# Minibinder mutations against a DUF1186 domain-containing protein from Hyphomicrobiales

Target sequence: MPDLGAIDDYLHAIATEEKLPDFAIGICTLRIEEPEPKLRVLLRRAADGAHLSDDESFLLFRGIHILGAARDSKACQPLLHLLRRPFRDVNDLLGDAVTESMAKIVAGVFDGDADALFALMIDSSIDGFVREALFGAATFLAGNAASIATGCGCAR

Starting binder: MELSEEESEKWLKRLVAVMVDFLEEGGFKSDEGARAQFKNLMKHLSSVKDEEFKKEFKEFFLEALEKVREKRKDKPFDFYAVLIEELKEALKE

In silico complex, binder last:
């Protein structure tokens, strides 16, 4: 039970600090099992359309990057559910992450349910930027992890 | 998440089918976005070691693009012609 207060302090920093708190993010990523239940509950609330405070919105935005980096597969379905929401709501919560980071995040949290992933890609009622990000996630998954790690000399 | 080589190949075939559907529907927000996704797909294909699969994939994709171009004669078919020519050149390797 050590560090219960420490993980909550790191989550608080992630939710409130204007400058990205790299140390807190790194700790949460390395010790993903501690913050994961709270991050997943927050993600599910957002996917269900619940109102989020400003602090919760910061935590959600940064939290999905943590979940992706830690490869937390429990976050896959709630993230896909969030991405099904009207694009104005998705964009208000996730902003530029949809075009800049989402393919990587989805590939990171992917839980093996290919049918769920492809179902969103072919659903014409879902926003084109979201569908394009999911297409990108699927190409990362299909091209083998080695090509992502070794084949790209350019940052994106 | 790691896919076996067979699973990765199956996924690439599904991705071509999806991309074809996107192009038929006008599902991409822009021609630039569609071309970027095409380039990403081709980049990941280049890392596949199975040369027979790579050839078969490119031939399948080319056939699918030709069908989309025929169905979408009302679109600026210069865009589709660019993708088709890139794929034909990749097949010469």
């Amino acid at each position: 039970m050590p560090d219960l207060g420490a993980i909550d302090d790191y989550l608080h920093a992630i939710a409130t600090e204007e400058k990205l708190p790299d140390f807190a993010i790194g700790i949460c990523t390395l010790r993903i099992e501690e913050p994961e239940p709270k991050l997943r509950v927050l993600l599910r609330r957002a996917a269900d359309g619940a109102h989020l405070s400003d602090d919760e919105s910061f935590l959600l935005f940064r939290g999905i990057h943590i979940l992706g980096a830690a490869r937390d597969s429990k976050a896959c379905q709630p993230l896909l559910h969030l991405l099904r929401r009207p694009f104005r709501d998705v964009n208000d919560l996730l902003g530029d992450a949809v075009t800049e980071s989402m393919a990587k995040i989805v590939a990171g949290v992917f839980d093996g349910d290919a049918d769920a992933l492809f179902a969103l890609m072919i659903d014409s009622s879902i926003d084109g930027f979201v569908r394009e990000a999911l297409f990108g996630a699927a190409t990362f998954l299909a091209g083998n992890a080695a090509s992502i790690a070794t084949g790209c000399g350019c940052a994106r | 998440m790691e896919l076996s080589e067979e699973e990765s190949e199956k996924w690439l075939k599904r991705l071509v089918a999806v991309m074809v559907d996107f192009l038929e529907e006008g599902g991409f927000k822009s021609d630039e976005g569609a071309r970027a996704q095409f380039k990403n797909l081709m980049k990941h294909l280049s890392s596949v070691k199975d040369e027979e699969f790579k050839k078969e994939f490119k031939e399948f994709f080319l056939e699918a693009l030709e069908k989309v171009r025929e169905k979408r004669k009302d679109k600026p078919f210069d865009f589709y012609a660019v993708l088709i020519e890139e794929l034909k050149e990749a097949l010469k390797e």

All structures and effects on binding here are a model's best estimates, not experimental measurements.

## Round 1: Val18Met

Val18Met, in the binder's first helix, is predicted to impair binding relative to the starting design, our initial baseline. Valine rests against the target's Phe118, Met121 and Phe135, whereas the methionine variant cannot be docked reliably. The longer side chain may not fit this hydrophobic patch, and Val18 stays.

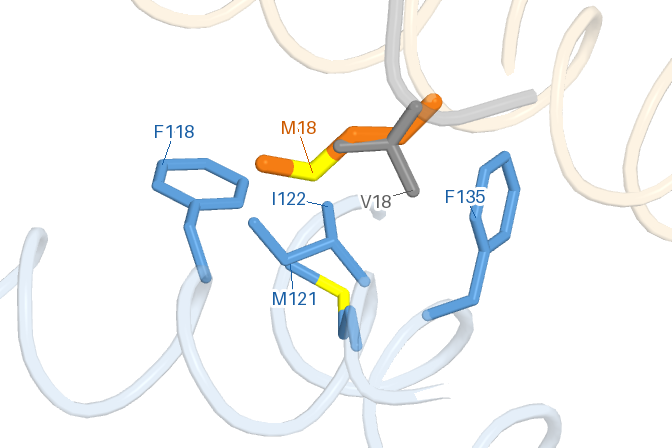
Val18Met near the target's Phe118, Met121 and Phe135, with the old side chain gray, the new one orange and target residues blue. These views use one predicted model apiece and draw its polar contacts as dashes; some don't hold up in repeat predictions, and the text doesn't count them.

## Round 2: Leu15Ile

Leu15Ile, also in helix 1, is predicted to be tolerated. Isoleucine keeps leucine's contacts with the target's Phe118 and Ala138 but loses Phe135 and Thr139, and binder Gln37 also leaves Phe135. The remaining hydrophobic packing apparently suffices, but without a gain the baseline stands.

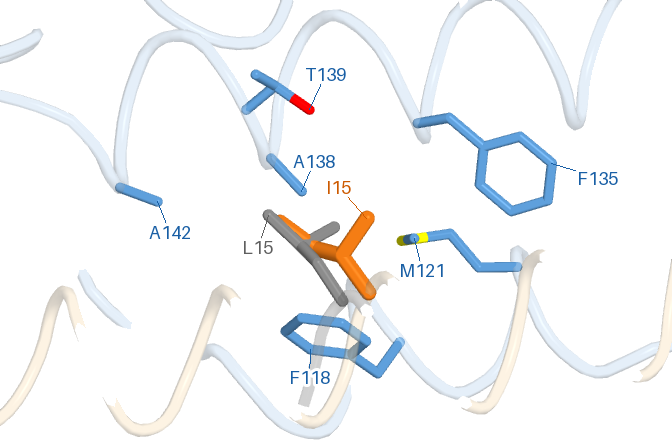
Leu15Ile beside the target's Phe118, Phe135, Ala138 and Thr139.

## Round 3: Val18Tyr

Val18Tyr scores below the baseline and is dropped. As with methionine, no trustworthy binding arrangement emerges. Both replacements are larger than valine, suggesting limited room between the target's Phe118, Met121 and Phe135.

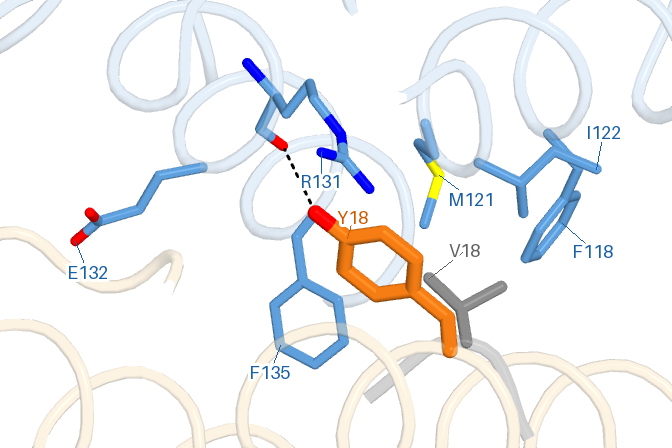
Val18Tyr with the target's Phe118, Met121 and Phe135.

## Round 4: Phe22Asp

The calculation is indifferent to Phe22Asp, so Phe22 remains in helix 1. Packing against the target's Arg131 gives way to a salt bridge with it, while binder Glu25 loses its own bridge to that arginine. One acid may simply be replacing another. Elsewhere, the binder's Leu15 and Leu41 gain packing and its Lys29 loses contacts.

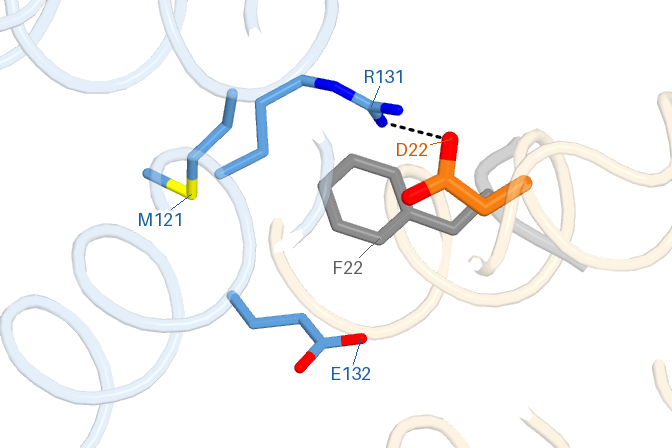
Phe22Asp next to the target's Arg131 and Glu132.

## Round 5: His44Ile

His44Ile, in helix 2, is predicted to improve binding and becomes the baseline. Histidine touches only the target's Gly143; isoleucine also reaches Thr139, and binder Leu41 now meets Phe135. A nonpolar side chain probably suits the exposed backbone at the glycine and the threonine's methyl group better than a polar ring does.

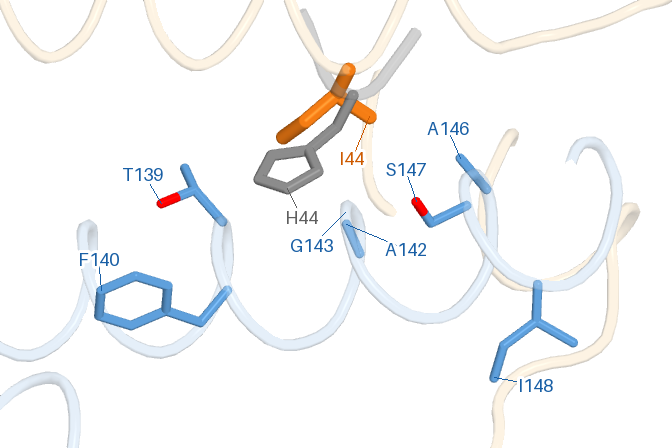
His44Ile facing the target's Thr139 and Gly143.

## Round 6: Trp11Phe

Trp11Phe scores level with the baseline and is not adopted. This helix 1 tryptophan lies among the target's Phe110, Ala114, Leu117, Phe118, Ala138, Leu141 and Ala142. Phenylalanine retains all but Leu117, so a smaller aromatic ring seems to fill the pocket adequately. Binder Lys29 also picks up a salt bridge to the target's Asp127.

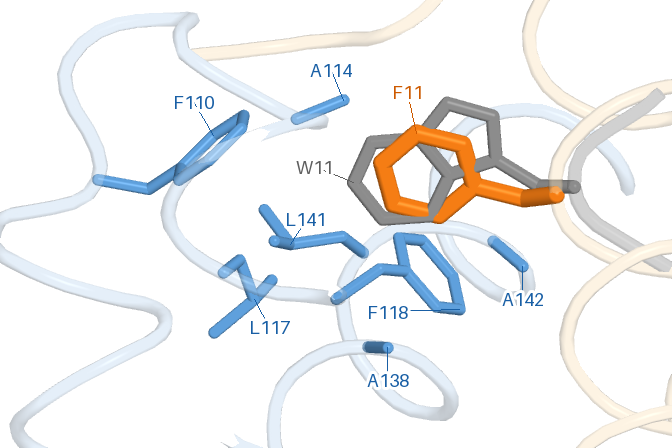
Trp11Phe among the target's Phe110, Leu117, Phe118 and Leu141.

## Round 7: Lys29Ser

Lys29Ser, in the loop after helix 1, is favored by the calculation and carried forward. In the baseline, lysine leans on the target's Gly128 and Phe129. Serine keeps Phe129 and hydrogen-bonds to Glu132 through both backbone and side chain, while binder Gln37 gains a hydrogen bond to Thr139. A small residue may let the loop settle against the glutamate.

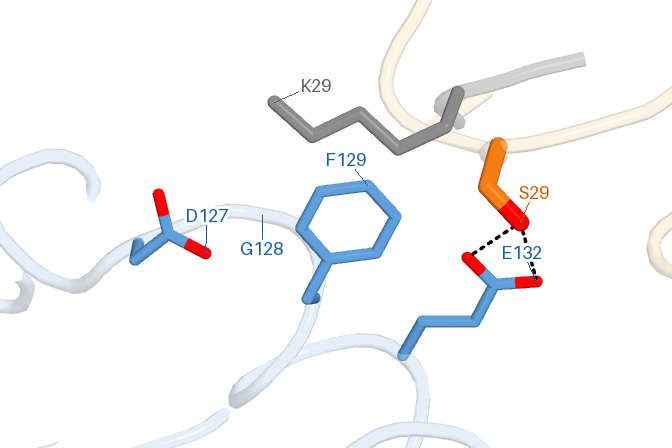
Lys29Ser near the target's Gly128, Phe129 and Glu132.

## Round 8: Met19Lys

Met19Lys is predicted to be severely damaging and is discarded. The methionine, in helix 1, lies against the target's Phe135; with lysine, the model finds no dependable complex. Burying a charge on this hydrophobic surface is a likely cost.

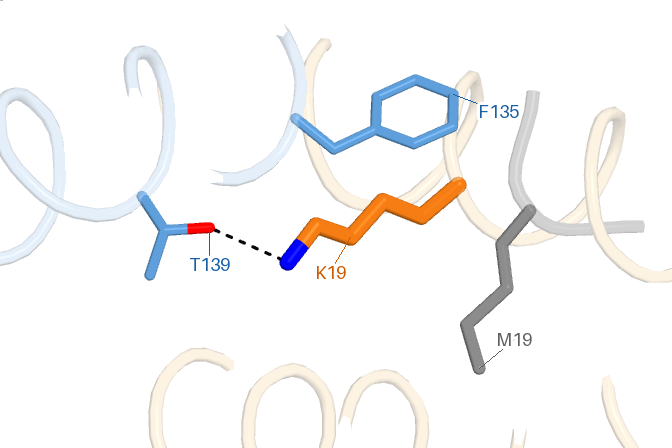
Met19Lys beside the target's Phe135 and Thr139.

## Round 9: Phe22Leu

Phe22Leu leaves predicted binding essentially unchanged, and the baseline holds. Leucine still touches the target's Arg131 but not Glu132, and binder Gln37 loses its hydrogen bond to Thr139. As the aspartate also suggests, this position does not seem to need a ring.

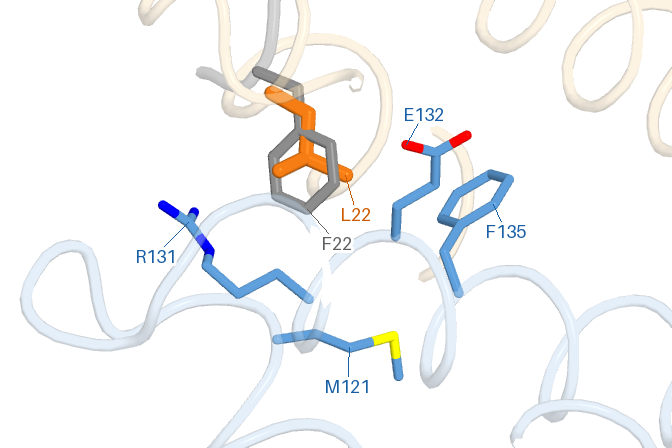
Phe22Leu alongside the target's Arg131 and Glu132.

## Round 10: Met19Ile

Met19Ile scores far below the baseline, so Met19 stays. Isoleucine still contacts the target's Phe135, and the only losses are distant, between binder Met1 and the target's Phe110 and Gly112. These hardly explain the drop. Given the lysine result, the site may need a side chain that is both nonpolar and flexible.

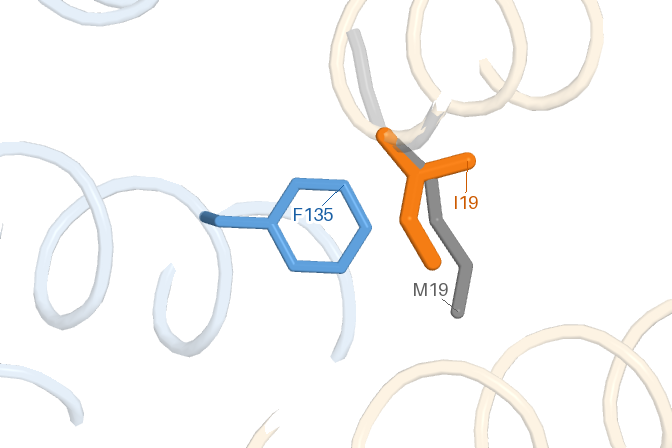
Met19Ile against the target's Phe135.

## Round 11: Leu15Val and Gln37Asn

Together, Leu15Val and Gln37Asn are strongly disfavored by the calculation, and neither is kept. Valine holds the target's Phe118 and Ala138 but loses Phe135 and Thr139. In helix 2, glutamine lies on Phe135 and hydrogen-bonds to Thr139, whereas asparagine only grazes them. Binder Phe28 gains contact with Phe135 as Leu41 loses it. Shortening both side chains may leave that ring poorly covered, though their effects cannot be separated.

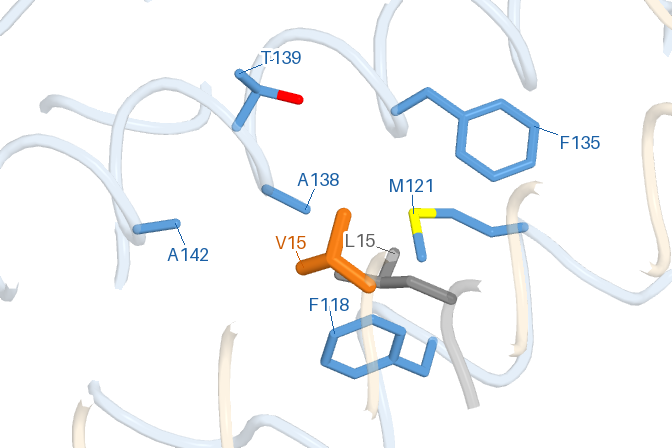
Leu15Val with the target's Phe118, Phe135, Ala138 and Thr139.

## Round 12: Ser29Gly

Ser29Gly is predicted to be neutral, and serine is retained. Glycine gives up the target's Phe129 and the side-chain hydrogen bond to Glu132, but keeps the backbone bond to Glu132 and adds one to Gly128's backbone. Neighboring contacts also shift. Small size and backbone placement therefore seem more important than the hydroxyl.

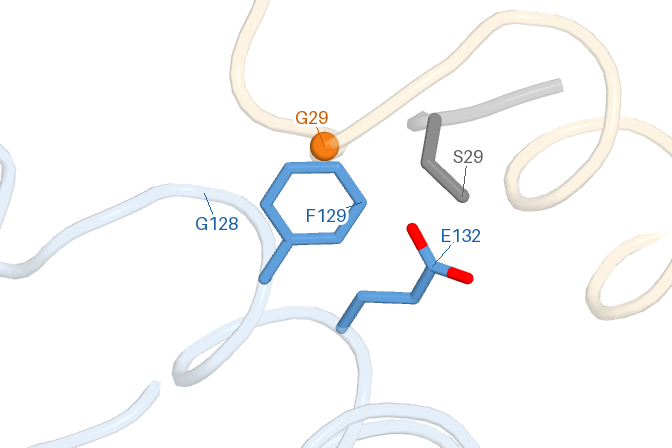
Ser29Gly near the target's Gly128, Phe129 and Glu132.

## Round 13: Gly33Tyr

Gly33Tyr, in helix 2, scores above the baseline and replaces it. Glycine scarcely reaches the target's Glu132, while tyrosine lies against it and hydrogen-bonds to its backbone. Filling this gap plausibly outweighs the loss of binder Gln37's hydrogen bond to Thr139.

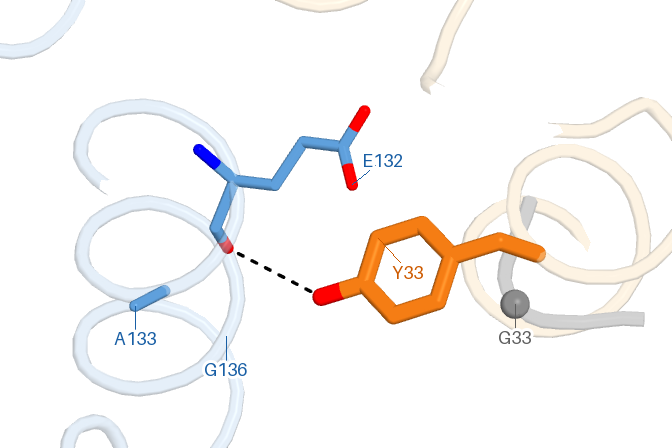
Gly33Tyr beside the target's Glu132, Ala133 and Gly136.

## Round 14: Phe22Tyr

Phe22Tyr is predicted to be tolerated, without displacing the baseline. Tyrosine preserves packing with the target's Arg131 and Glu132 but loses Phe135, and its hydroxyl adds no hydrogen bond to the target. Acidic, aliphatic and aromatic side chains all appear acceptable here.

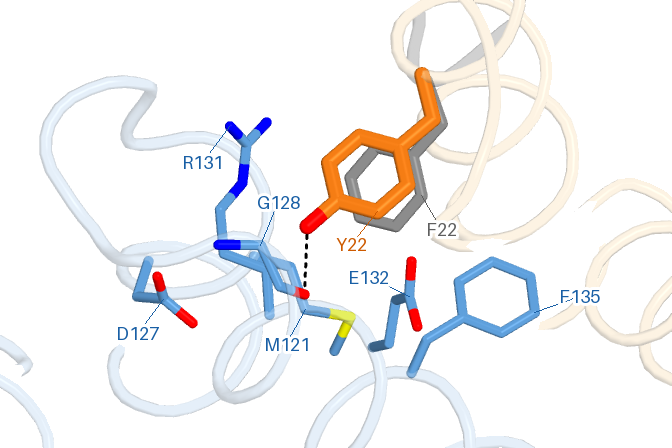
Phe22Tyr with the target's Arg131, Glu132 and Phe135.

## Round 15: Arg14Met

Arg14Met, in helix 1, scores about the same as the baseline, which keeps its arginine. Methionine preserves packing against the target's Phe118 but forfeits the salt bridge to Asp115, and binder Leu3 loses contact with Leu141. The charge pair appears dispensable, perhaps because water competes for it.

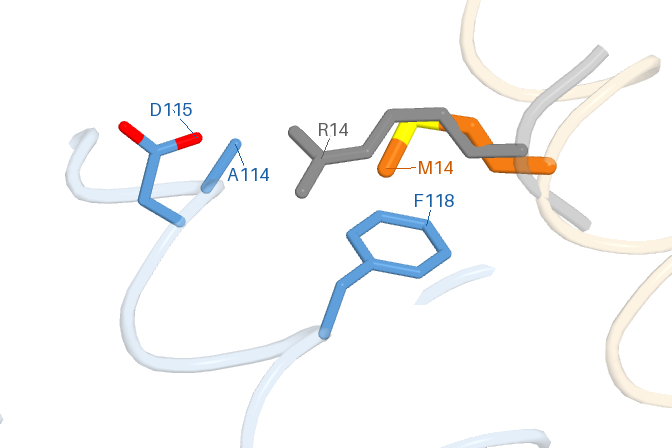
Arg14Met next to the target's Asp115 and Phe118.

## Round 16: Gln37Thr

Gln37Thr is predicted to impair binding sharply and is rejected. Both residues touch the target's Phe135, so the contacts do not account for the result. Glutamine's reach may matter, which would also fit the variant carrying the shorter asparagine.

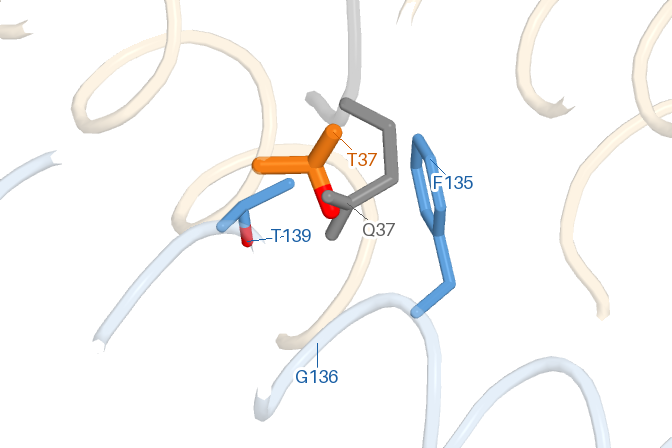
Gln37Thr facing the target's Phe135, Gly136 and Thr139.

## Round 17: Ser8Phe and Phe53His

Ser8Phe with Phe53His is predicted to be advantageous, and both enter the baseline. In helix 1, serine's hydrogen bond to the backbone of the target's Ala142 gives way to phenylalanine packing against Ala146. Position 53, in helix 3, has no lasting target contact with either residue. Binder Trp11 gains a hydrogen bond to Ala138's backbone, while Leu3 and Phe22 lose some packing. The added hydrophobic contact may help, but neither mutation is tested alone.

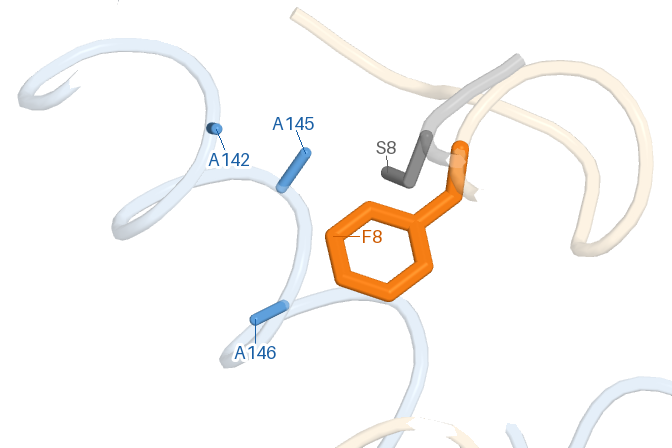
Ser8Phe near the target's Ala142, Ala145 and Ala146.

## The resulting design

The best design combines Ser8Phe, Lys29Ser, Gly33Tyr, His44Ile and Phe53His. It scores far above the starting binder, and its interface is predicted with confidence.

Final binder: MELSEEEFEKWLKRLVAVMVDFLEEGGFSSDEYARAQFKNLMKILSSVKDEEHKKEFKEFFLEALEKVREKRKDKPFDFYAVLIEELKEALKE

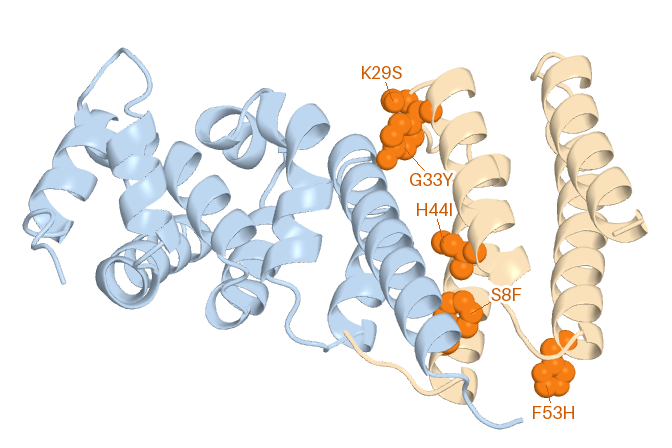
The whole final complex, with the target pale blue, the binder pale orange and side chains that differ from the start as orange spheres.

## What the target wants from a binder

The predictions favor nonpolar coverage of the target's helical face around Phe118 and Phe135. Binder helix 1 supplies most of it: an aromatic residue at 11, leucine or isoleucine at 15, a compact valine at 18 and methionine at 19. From helix 2, Gln37 also covers Phe135 and is best preserved.

Around this core, the calculation prefers isoleucine at binder position 44 against the target's Thr139 and Gly143, and a small residue at 29 and tyrosine at 33 beside Glu132. Phe8 against Ala146 is supported only in combination with His53. Position 22 accepts varied chemistry, and position 14 can do without its charge.

The predictions argue against larger residues at 18, charge or β-branching at 19, threonine at 37, and shortening 15 and 37 together. Keeping a contact with Phe135 does not suffice in these models, as Ile19 and Thr37 show, so the shape of the side chain meeting that ring probably matters too.